# Nanobody mutations against a DUF2293 domain-containing protein

The surface this nanobody covers is largely helical, with acidic side chains set among aromatic and aliphatic ones. It belongs to a DUF2293 domain-containing protein from Hyphomicrobiales.

Target sequence: MATERQRAIDRAMRATTPRIPYLDAETVRSAARSRHLRTVGPDQAFWLAAIAHIRHSYTDYDQLRDEGYDRDAALYFILDAINDVLDRWGSTRRLDSYPEAESEDGVPPPSVRSLGA

Starting nanobody sequence: EVQLVESGGGVVQPGGSLRLSCAASGFTFSDYSMYWYRQAAGIERELIAAILKDGKAYYVDSVKGRFTISRDNSENTMYLQMNSLRAEDTGLYYCARVRFGYRGSRRSEDDIWGQGTLVTVSS

Predicted starting complex, target first:
């Protein structure tokens, strides 16, 4: 039985990414219901889940990290790929910078760039 | 028809400055992120700076604070301002249109490269 929050996530998906493919939609819907995203509103939960899914499925983030690029560099290099996917999914919303709140384990990202200051 | 043409290279002493230009034609320049690479003798071409479609810049650590990448979409041109040059900055500098960051897109056949402009830093 769909909850009000689940319906709100579905509305956000249809409004933001109307051409999202079925399998991507199922993955994003499931990820948006994860425990660490219940502390934010359903629109934000959808957005963060969509961006994380695109990173995992449509970018070479892991390969960039394996090649020696640090996390910040790899995240910046995938922005074009993320926005191209969003465009294909019919989104008018774009990603300007990778959100810090995207830590998958709920722990803040490592502060390596602050150590270089 | 798609072309990238670098200019602005030359010979400078350590501590000097150069400004490189990359003129683009044959494609919608504002739709692409652009990249500067350099190649020293006997070394593979290395990424040194990038500028995304929205103007956000990245630098590798060895040039951070000394080099500034920029773009002028109305002139279809990317720039690299190089300050505090060192002998190890000597090399052939290329601009590139690369599909960097895309899954499964690390194939060179879609990349567009300029001819390169030579920077020599010597006392």
């Amino acid at each position: 039985m769909a909850t009000e929050r689940q319906r709100a996530i579905d509305r956000a998906m249809r409004a933001t990414t109307p051409r999202i493919p079925y399998l991507d939609a199922e993955t994003v819907r499931s990820a948006a219901r994860s425990r660490h995203l219940r502390t934010v509103g359903p629109d934000q939960a959808f957005w963060l889940a969509a961006i994380a899914h695109i990173r995992h499925s449509y970018t070479d983030y892991d390969q960039l990290r394996d090649e020696g690029y640090d996390r910040d560099a790899a995240l910046y290099f995938i922005l074009d790929a993320i926005n191209d996917v969003l465009d294909r999914w019919g989104s008018t919303r774009r990603l300007d910078s990778y959100p810090e709140a995207e830590s998958e384990d709920g722990v803040p990202p490592p502060s390596v760039r602050s150590l270089g200051a | 028809e798609v072309q990238l043409v670098e200019s602005g290279g030359g010979v400078v002493q350590p501590g000097g400055s150069l400004r490189l230009s990359c003129a683009a034609s044959g494609f919608t320049f504002s739709d692409y992120s652009m990249y500067w690479y350099r190649q020293a003798a006997g070394i593979e071409r290395e990424l040194i700076a990038a500028i995304l479609k929205d103007g956000k810049a990245y630098y590798v650590d060895s040039v951070k604070g000394r080099f500034t990448i920029s773009r002028d979409n109305s002139e279809n041109t990317m720039y690299l301002q190089m300050n505090s040059l060192r002998a190890e900055d000597t090399g052939l500098y290329y601009c590139a249109r690369v599909r960097f960051g895309y899954r499964g897109s690390r194939r060179s056949e879609d990349d567009i490269w300029g001819q390169g402009t030579l920077v020599t830093v010597s006392s």

All structures and outcomes here are computed rather than measured, and real binding may differ. Residues are numbered sequentially along each chain, not by an antibody scheme, and every mutation is in the binder.

## Design 1: S33H and Y102I

With S33H and Y102I, the predicted association with the target seems to deteriorate. In the starting binder, Ser33 of CDR1 hydrogen-bonds to target Asp80, while Tyr102 of CDR3 lies against target Asp80, Ala81 and Asp84 and hydrogen-bonds to the last. The variant cannot be placed reliably, so its contacts are unknown. Either the larger histidine or the loss of the tyrosine side chain could be responsible.

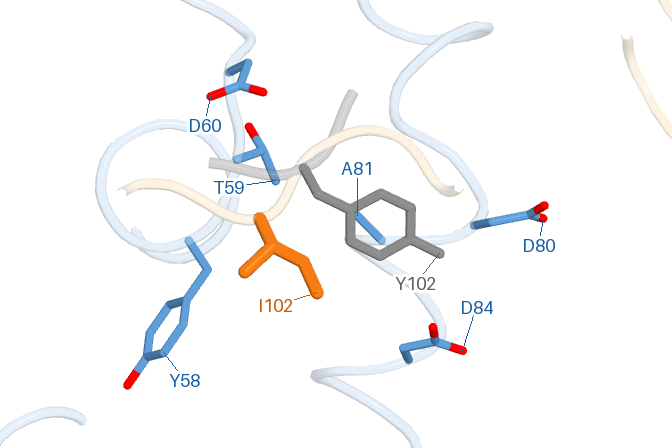
Y102I near target Asp80, Ala81 and Asp84, with the old side chain in gray, the new one in orange and target residues in blue. Each close-up shows one of several predicted models, with close polar atoms joined by dashes; the discussion ignores those that don't recur across predictions.

## Design 2: Y35R and R103A

The predicted affinity of the Y35R and R103A variant probably sinks below that of the starting design. Binder Tyr35, in CDR1, rests on target Phe77. Binder Arg103, in CDR3, lies along target Tyr58 and Thr59 and shares a main-chain hydrogen bond with that tyrosine. No dependable arrangement emerges for the variant. A charge beside Phe77 and a shorter side chain at 103 are both plausible costs, but they cannot be separated.

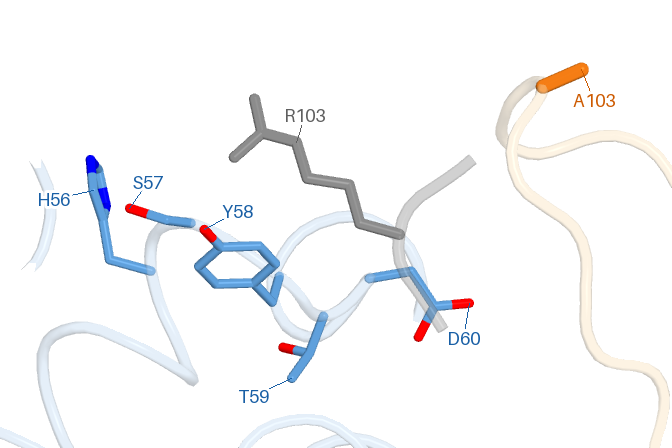
R103A laid onto the earlier design's pose, near target Ser57, Tyr58 and Thr59.

## Design 3: S105G

For the S105G variant, the computed verdict is an equivalent binder. Ser105, in the binder's CDR3, has no lasting contact with the target, and glycine only grazes target Asp60 and Gln63. Elsewhere, binder Ala50 gains contact with target Tyr76, while binder Arg106 loses its salt bridge to target Asp60. These changes may offset each other, and the starting design is retained.

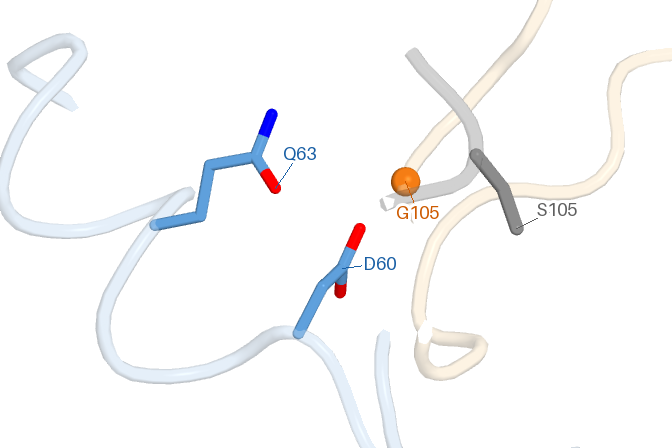
S105G near target Asp60 and Gln63, with the old binder laid onto the new pose.

## Design 4: A50P and Y58I

With A50P and Y58I, the modelled grip on the target loosens. Both positions belong to the binder's CDR2, where Ala50 touches target Phe77 and the binder's own Tyr58 covers target Ala73, Tyr76 and Phe77. The variant's placement is uncertain. Proline could distort the backbone, and isoleucine could cover the aromatic patch less well than a flat ring.

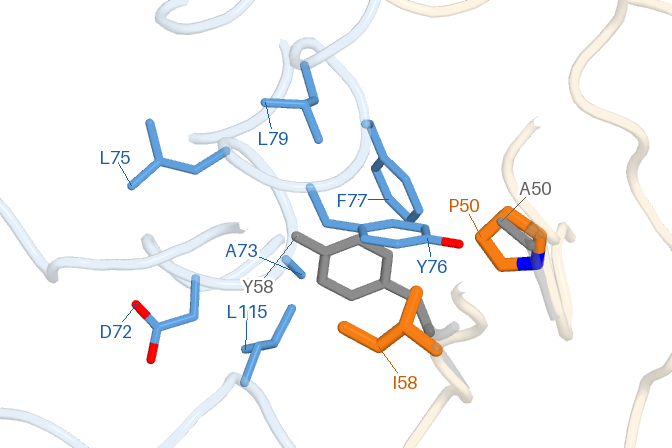
Y58I and A50P near target Ala73, Tyr76 and Phe77.

## Design 5: L52Y

Carrying L52Y, the modelled complex appears less stable than that of the starting design. Binder Leu52, in CDR2, makes a hydrophobic contact with target Leu79. The tyrosine variant yields no trustworthy binding geometry, so it is only an inference that its longer, rigid side chain needs more room than the site offers.

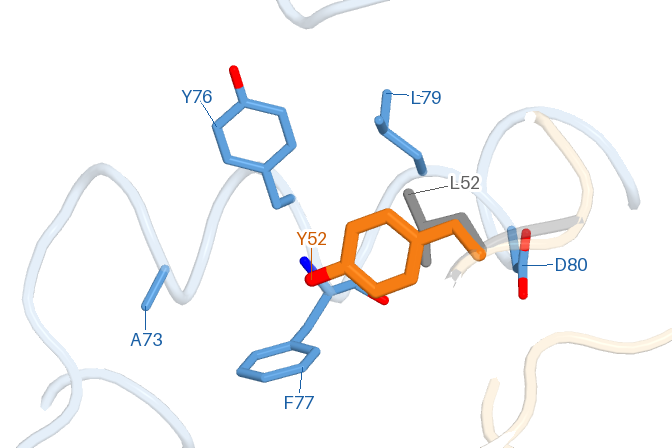
L52Y laid onto the earlier design's pose, near target Tyr76, Leu79 and Asp80.

## Design 6: Y58I

With Y58I alone, predicted binding comes out weaker than for the starting design. The mutation removes the binder ring that spans target Ala73, Tyr76 and Phe77, and the new contacts cannot be established. Y58I is therefore unfavorable even without A50P. Since isoleucine is also hydrophobic, the patch probably rewards the breadth and flatness of the ring.

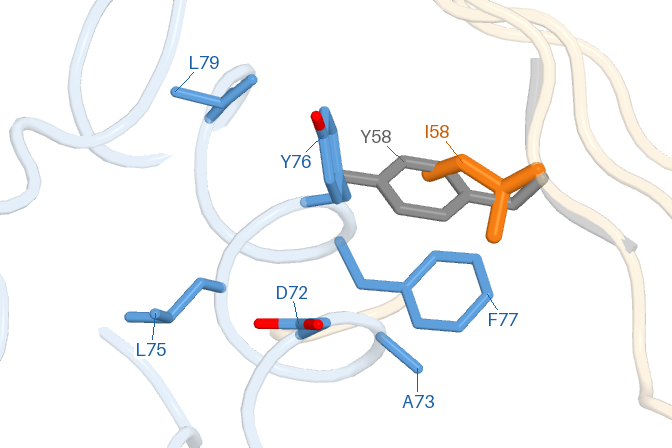
Y58I laid onto the earlier design's pose, near target Ala73, Tyr76 and Phe77.

## Design 7: S33Y

With S33Y, the computed association seems to deteriorate. Binder Ser33 reaches target Asp80 with a hydroxyl held close to the backbone. Tyrosine also has a hydroxyl, but at the far end of a bulky ring, where it would probably overshoot the carboxylate. The variant is too uncertainly placed to confirm this.

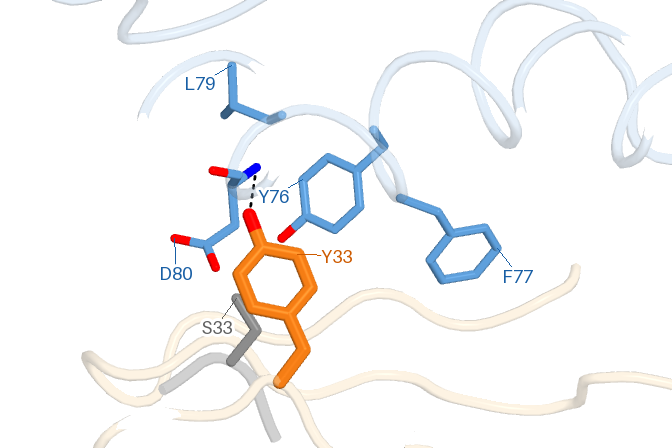
S33Y near target Tyr76, Phe77 and Asp80.

## Design 8: K53S

The K53S variant's predicted affinity probably falls below that of the starting design. Binder Lys53, in CDR2, lies against target Asp80 and forms a salt bridge with target Asp84, although it also approaches the like charge of target Arg94. No reliable complex is obtained with serine. The result suggests that attraction to the acidic residues outweighs the nearby repulsion.

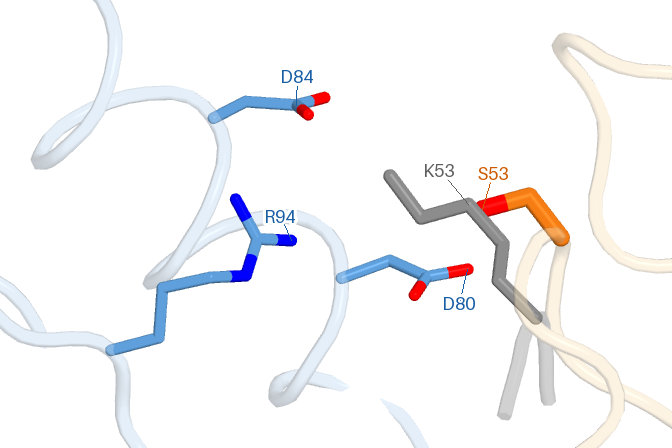
K53S near target Asp80, Asp84 and Arg94.

## Design 9: G101T

For the G101T variant, the predicted verdict is an impaired binder. Gly101, in the binder's CDR3, comes close enough to target Asp60 for their main chains to hydrogen-bond. Threonine branches right beside the backbone and may crowd this approach or alter the loop's shape, although the variant gives no firm contacts to inspect.

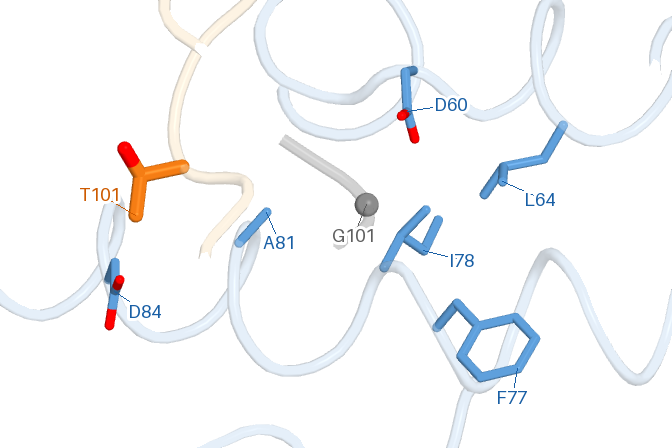
G101T laid onto the earlier design's pose, near target Asp60, Phe77 and Ile78.

## Design 10: L52N and D111N

With L52N and D111N, the predicted grip on the target tightens greatly. Where binder Leu52 touches target Leu79, Asn52 instead rests against target Tyr76 and makes a backbone hydrogen bond with it. The interface also gains elsewhere: binder Tyr58 reaches target Tyr69, binder Gly101 adds a main-chain hydrogen bond with target Phe77, and binder Gly104 makes a backbone hydrogen bond to target Asp60.

Binder position 111, in CDR3, has no persistent target contact before or after. A compact polar residue at 52 may let the binder seat more closely, while removing a negative charge at 111 may ease its approach to an acidic surface. Neither mutation is tested alone, and both are carried forward in the best design so far.

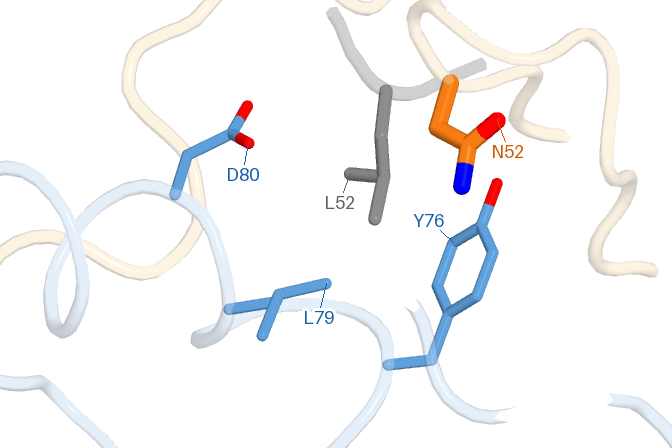
L52N near target Tyr76, Leu79 and Asp80.

## Design 11: E109A

Carrying E109A, the modelled complex appears as stable as that of the best design so far. Neither glutamate nor alanine at this CDR3 position engages the target steadily, and binder Ala50 loses its contact with target Phe77 at no evident cost. Removing a negative charge is thus no general route to improvement here, and the mutation is not kept.

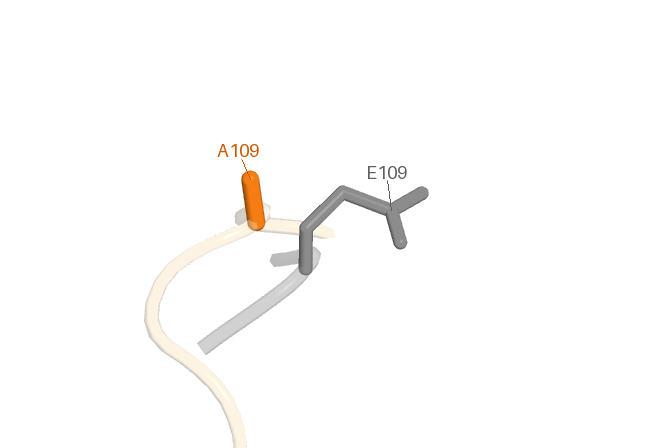
E109A, with no target residue close enough to be drawn.

## Design 12: A50S and G101A

With A50S and G101A, predicted binding comes out about equal to that of the best design so far. Binder position 50 trades its contact with target Phe77 for hydrogen bonding to target Tyr76. Binder Ala101 keeps the main-chain bond with target Asp60 and loses the one with target Phe77, but now nestles against target Phe77 and Ile78.

Elsewhere, binder Lys53 approaches the positive charge of target Arg94, and binder Arg106 loses its salt bridge to target Asp60. Gains and losses seem to balance. A methyl group apparently fits at 101, at least alongside Ser50, but neither mutation is kept.

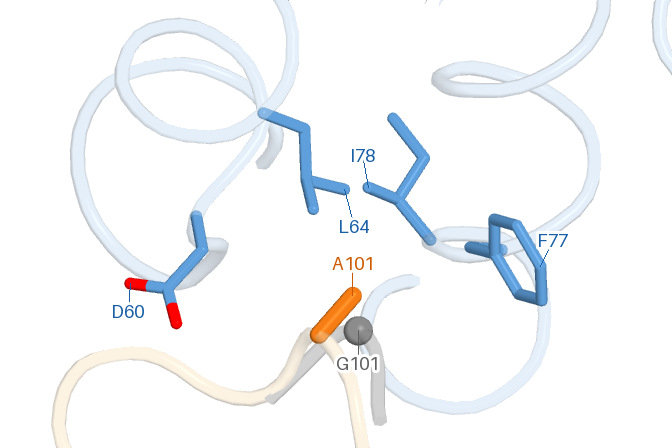
G101A near target Asp60, Leu64, Phe77 and Ile78.

## Design 13: S105G added to L52N and D111N

With S105G in this background, the predicted association seems to improve. Binder Ser105 only brushes target Asp60, and glycine makes no sustained contact, so the contacts do not explain the gain. Glycine may allow a backbone shape that suits CDR3 in the adjusted interface. The same mutation is neutral in design 3, so its effect appears to depend on the rest of the binder. It joins L52N and D111N in the best design so far.

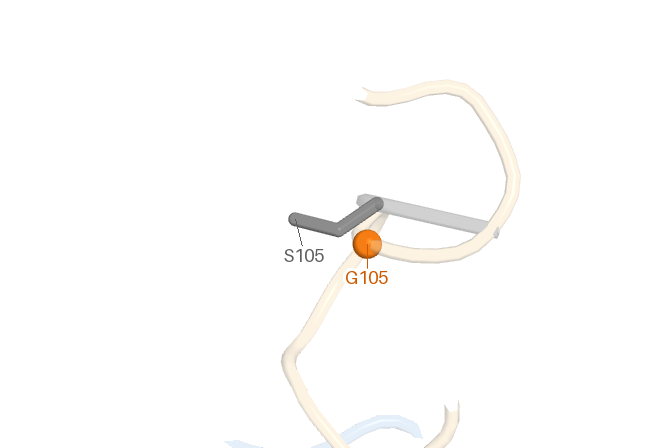
S105G, with no target residue near enough to be shown.

## Design 14: F100L and Y102S

The predicted affinity of the F100L and Y102S variant probably sinks far below that of the best design so far. In the binder's CDR3, Phe100 spans target Leu64 and Phe77, whereas leucine reaches only Phe77. Binder Ser102 gives up the tyrosine's packing and its hydrogen bond to target Asp84, and merely skims target Tyr58, Thr59, Asp60 and Ala81.

The binder shifts, losing the salt bridges from its Lys53 to target Asp80 and from its Arg106 to target Asp60. The rings may together brace the loop in place, though their separate shares are unknown.

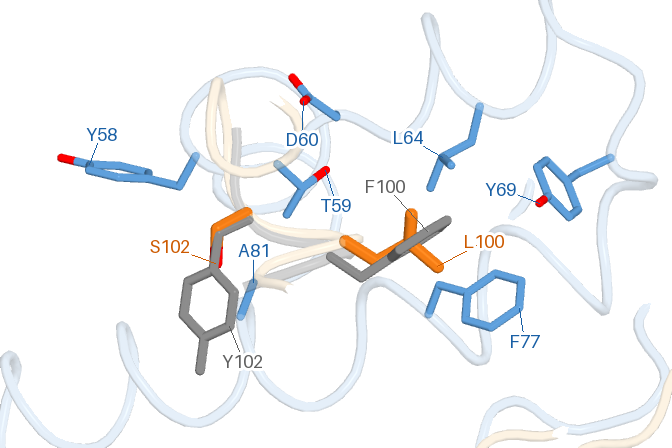
Y102S and F100L near target Asp60, Leu64, Phe77 and Ala81.

## Design 15: Y102F

For the Y102F variant, the computed verdict is a binder equivalent to the best design so far. Phenylalanine preserves the packing against target Asp80, Ala81 and Asp84 but cannot hydrogen-bond to Asp84. The ring therefore seems to matter more than the hydroxyl, perhaps because water can satisfy the carboxylate equally well. The binder retains Tyr102.

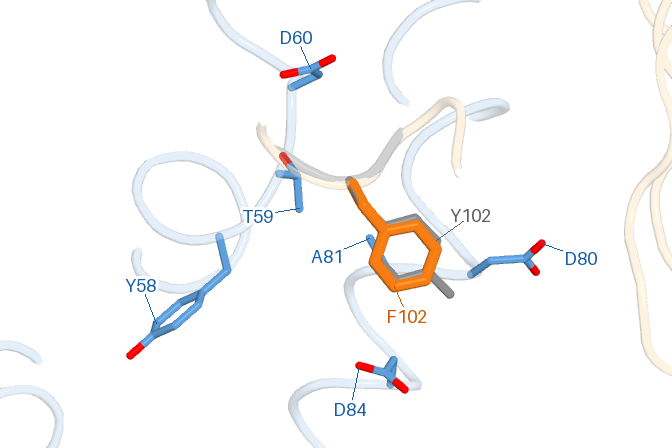
Y102F near target Asp80, Ala81 and Asp84.

## Design 16: S33K and Y102N

With S33K and Y102N, the expected grip on the target loosens relative to the best design so far. Binder Lys33 replaces the serine's hydrogen bond to target Asp80 with packing and a salt bridge, and also hydrogen-bonds to the backbone of target Tyr76. Binder Asn102 touches only target Ala81, giving up the contacts with Asp80 and Asp84.

Binder Asn52 gains a hydrogen bond to target Tyr76, but binder Lys53 loses its salt bridge to target Asp80. One lysine may simply displace the other, leaving the lost ring uncompensated, though neither mutation is isolated here.

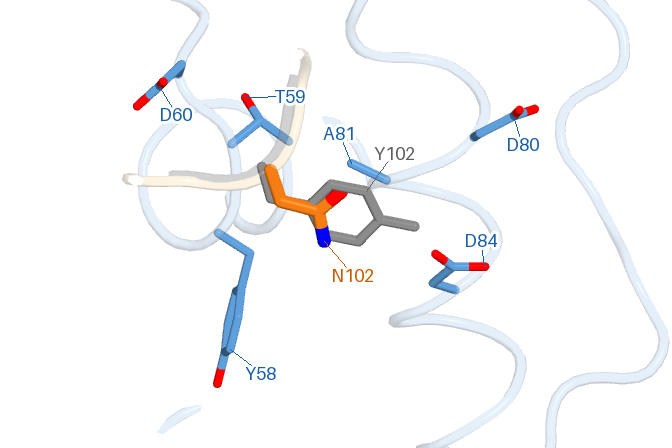
Y102N near target Asp80, Ala81 and Asp84.

## The best design overall: L52N, S105G and D111N

Design 13 ranks highest. It is predicted to bind far better than the starting nanobody, and its interface is modelled with confidence.

Final sequence: EVQLVESGGGVVQPGGSLRLSCAASGFTFSDYSMYWYRQAAGIERELIAAINKDGKAYYVDSVKGRFTISRDNSENTMYLQMNSLRAEDTGLYYCARVRFGYRGGRRSEDNIWGQGTLVTVSS

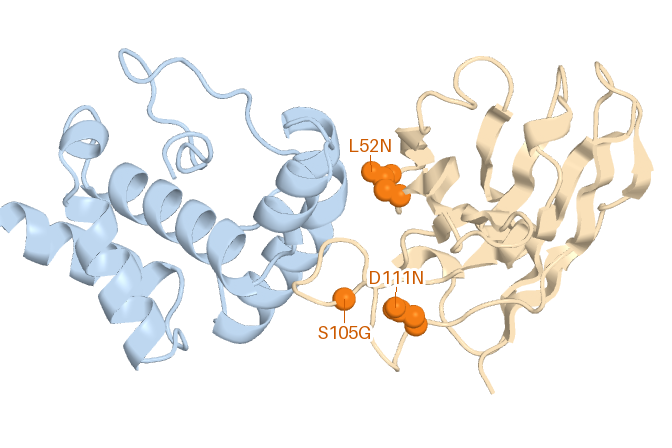
The whole final complex, with the target in pale blue, the binder in pale orange and the side chains that differ from the start as orange spheres.

## What this target wants from a binder

The predictions favor aromatic cover for the patch around target Tyr76 and Phe77, supplied by binder Tyr35, Tyr58 and Phe100 alongside framework Leu47. They also favor a ring at binder position 102, where tyrosine and phenylalanine serve about equally. Around this core, binder Lys53 pairs with target Asp80, and binder Arg106 with target Asp60 and Glu67, while binder Gly101 and Arg103 hydrogen-bond to the target's main chain.

Between these larger residues, the predictions favor compact ones: serine at binder position 33, asparagine at 52 (tested only with Asn111) and, in that background, glycine at 105. They disfavor tyrosine at 33 or 52, threonine at 101, isoleucine at 58 and serine at 53, and strongly disfavor replacing the rings at 100 and 102 together. The favored binder lays flat rings on the target's helices, sets positive charges beside its carboxylates, and keeps side chains small where the two backbones meet.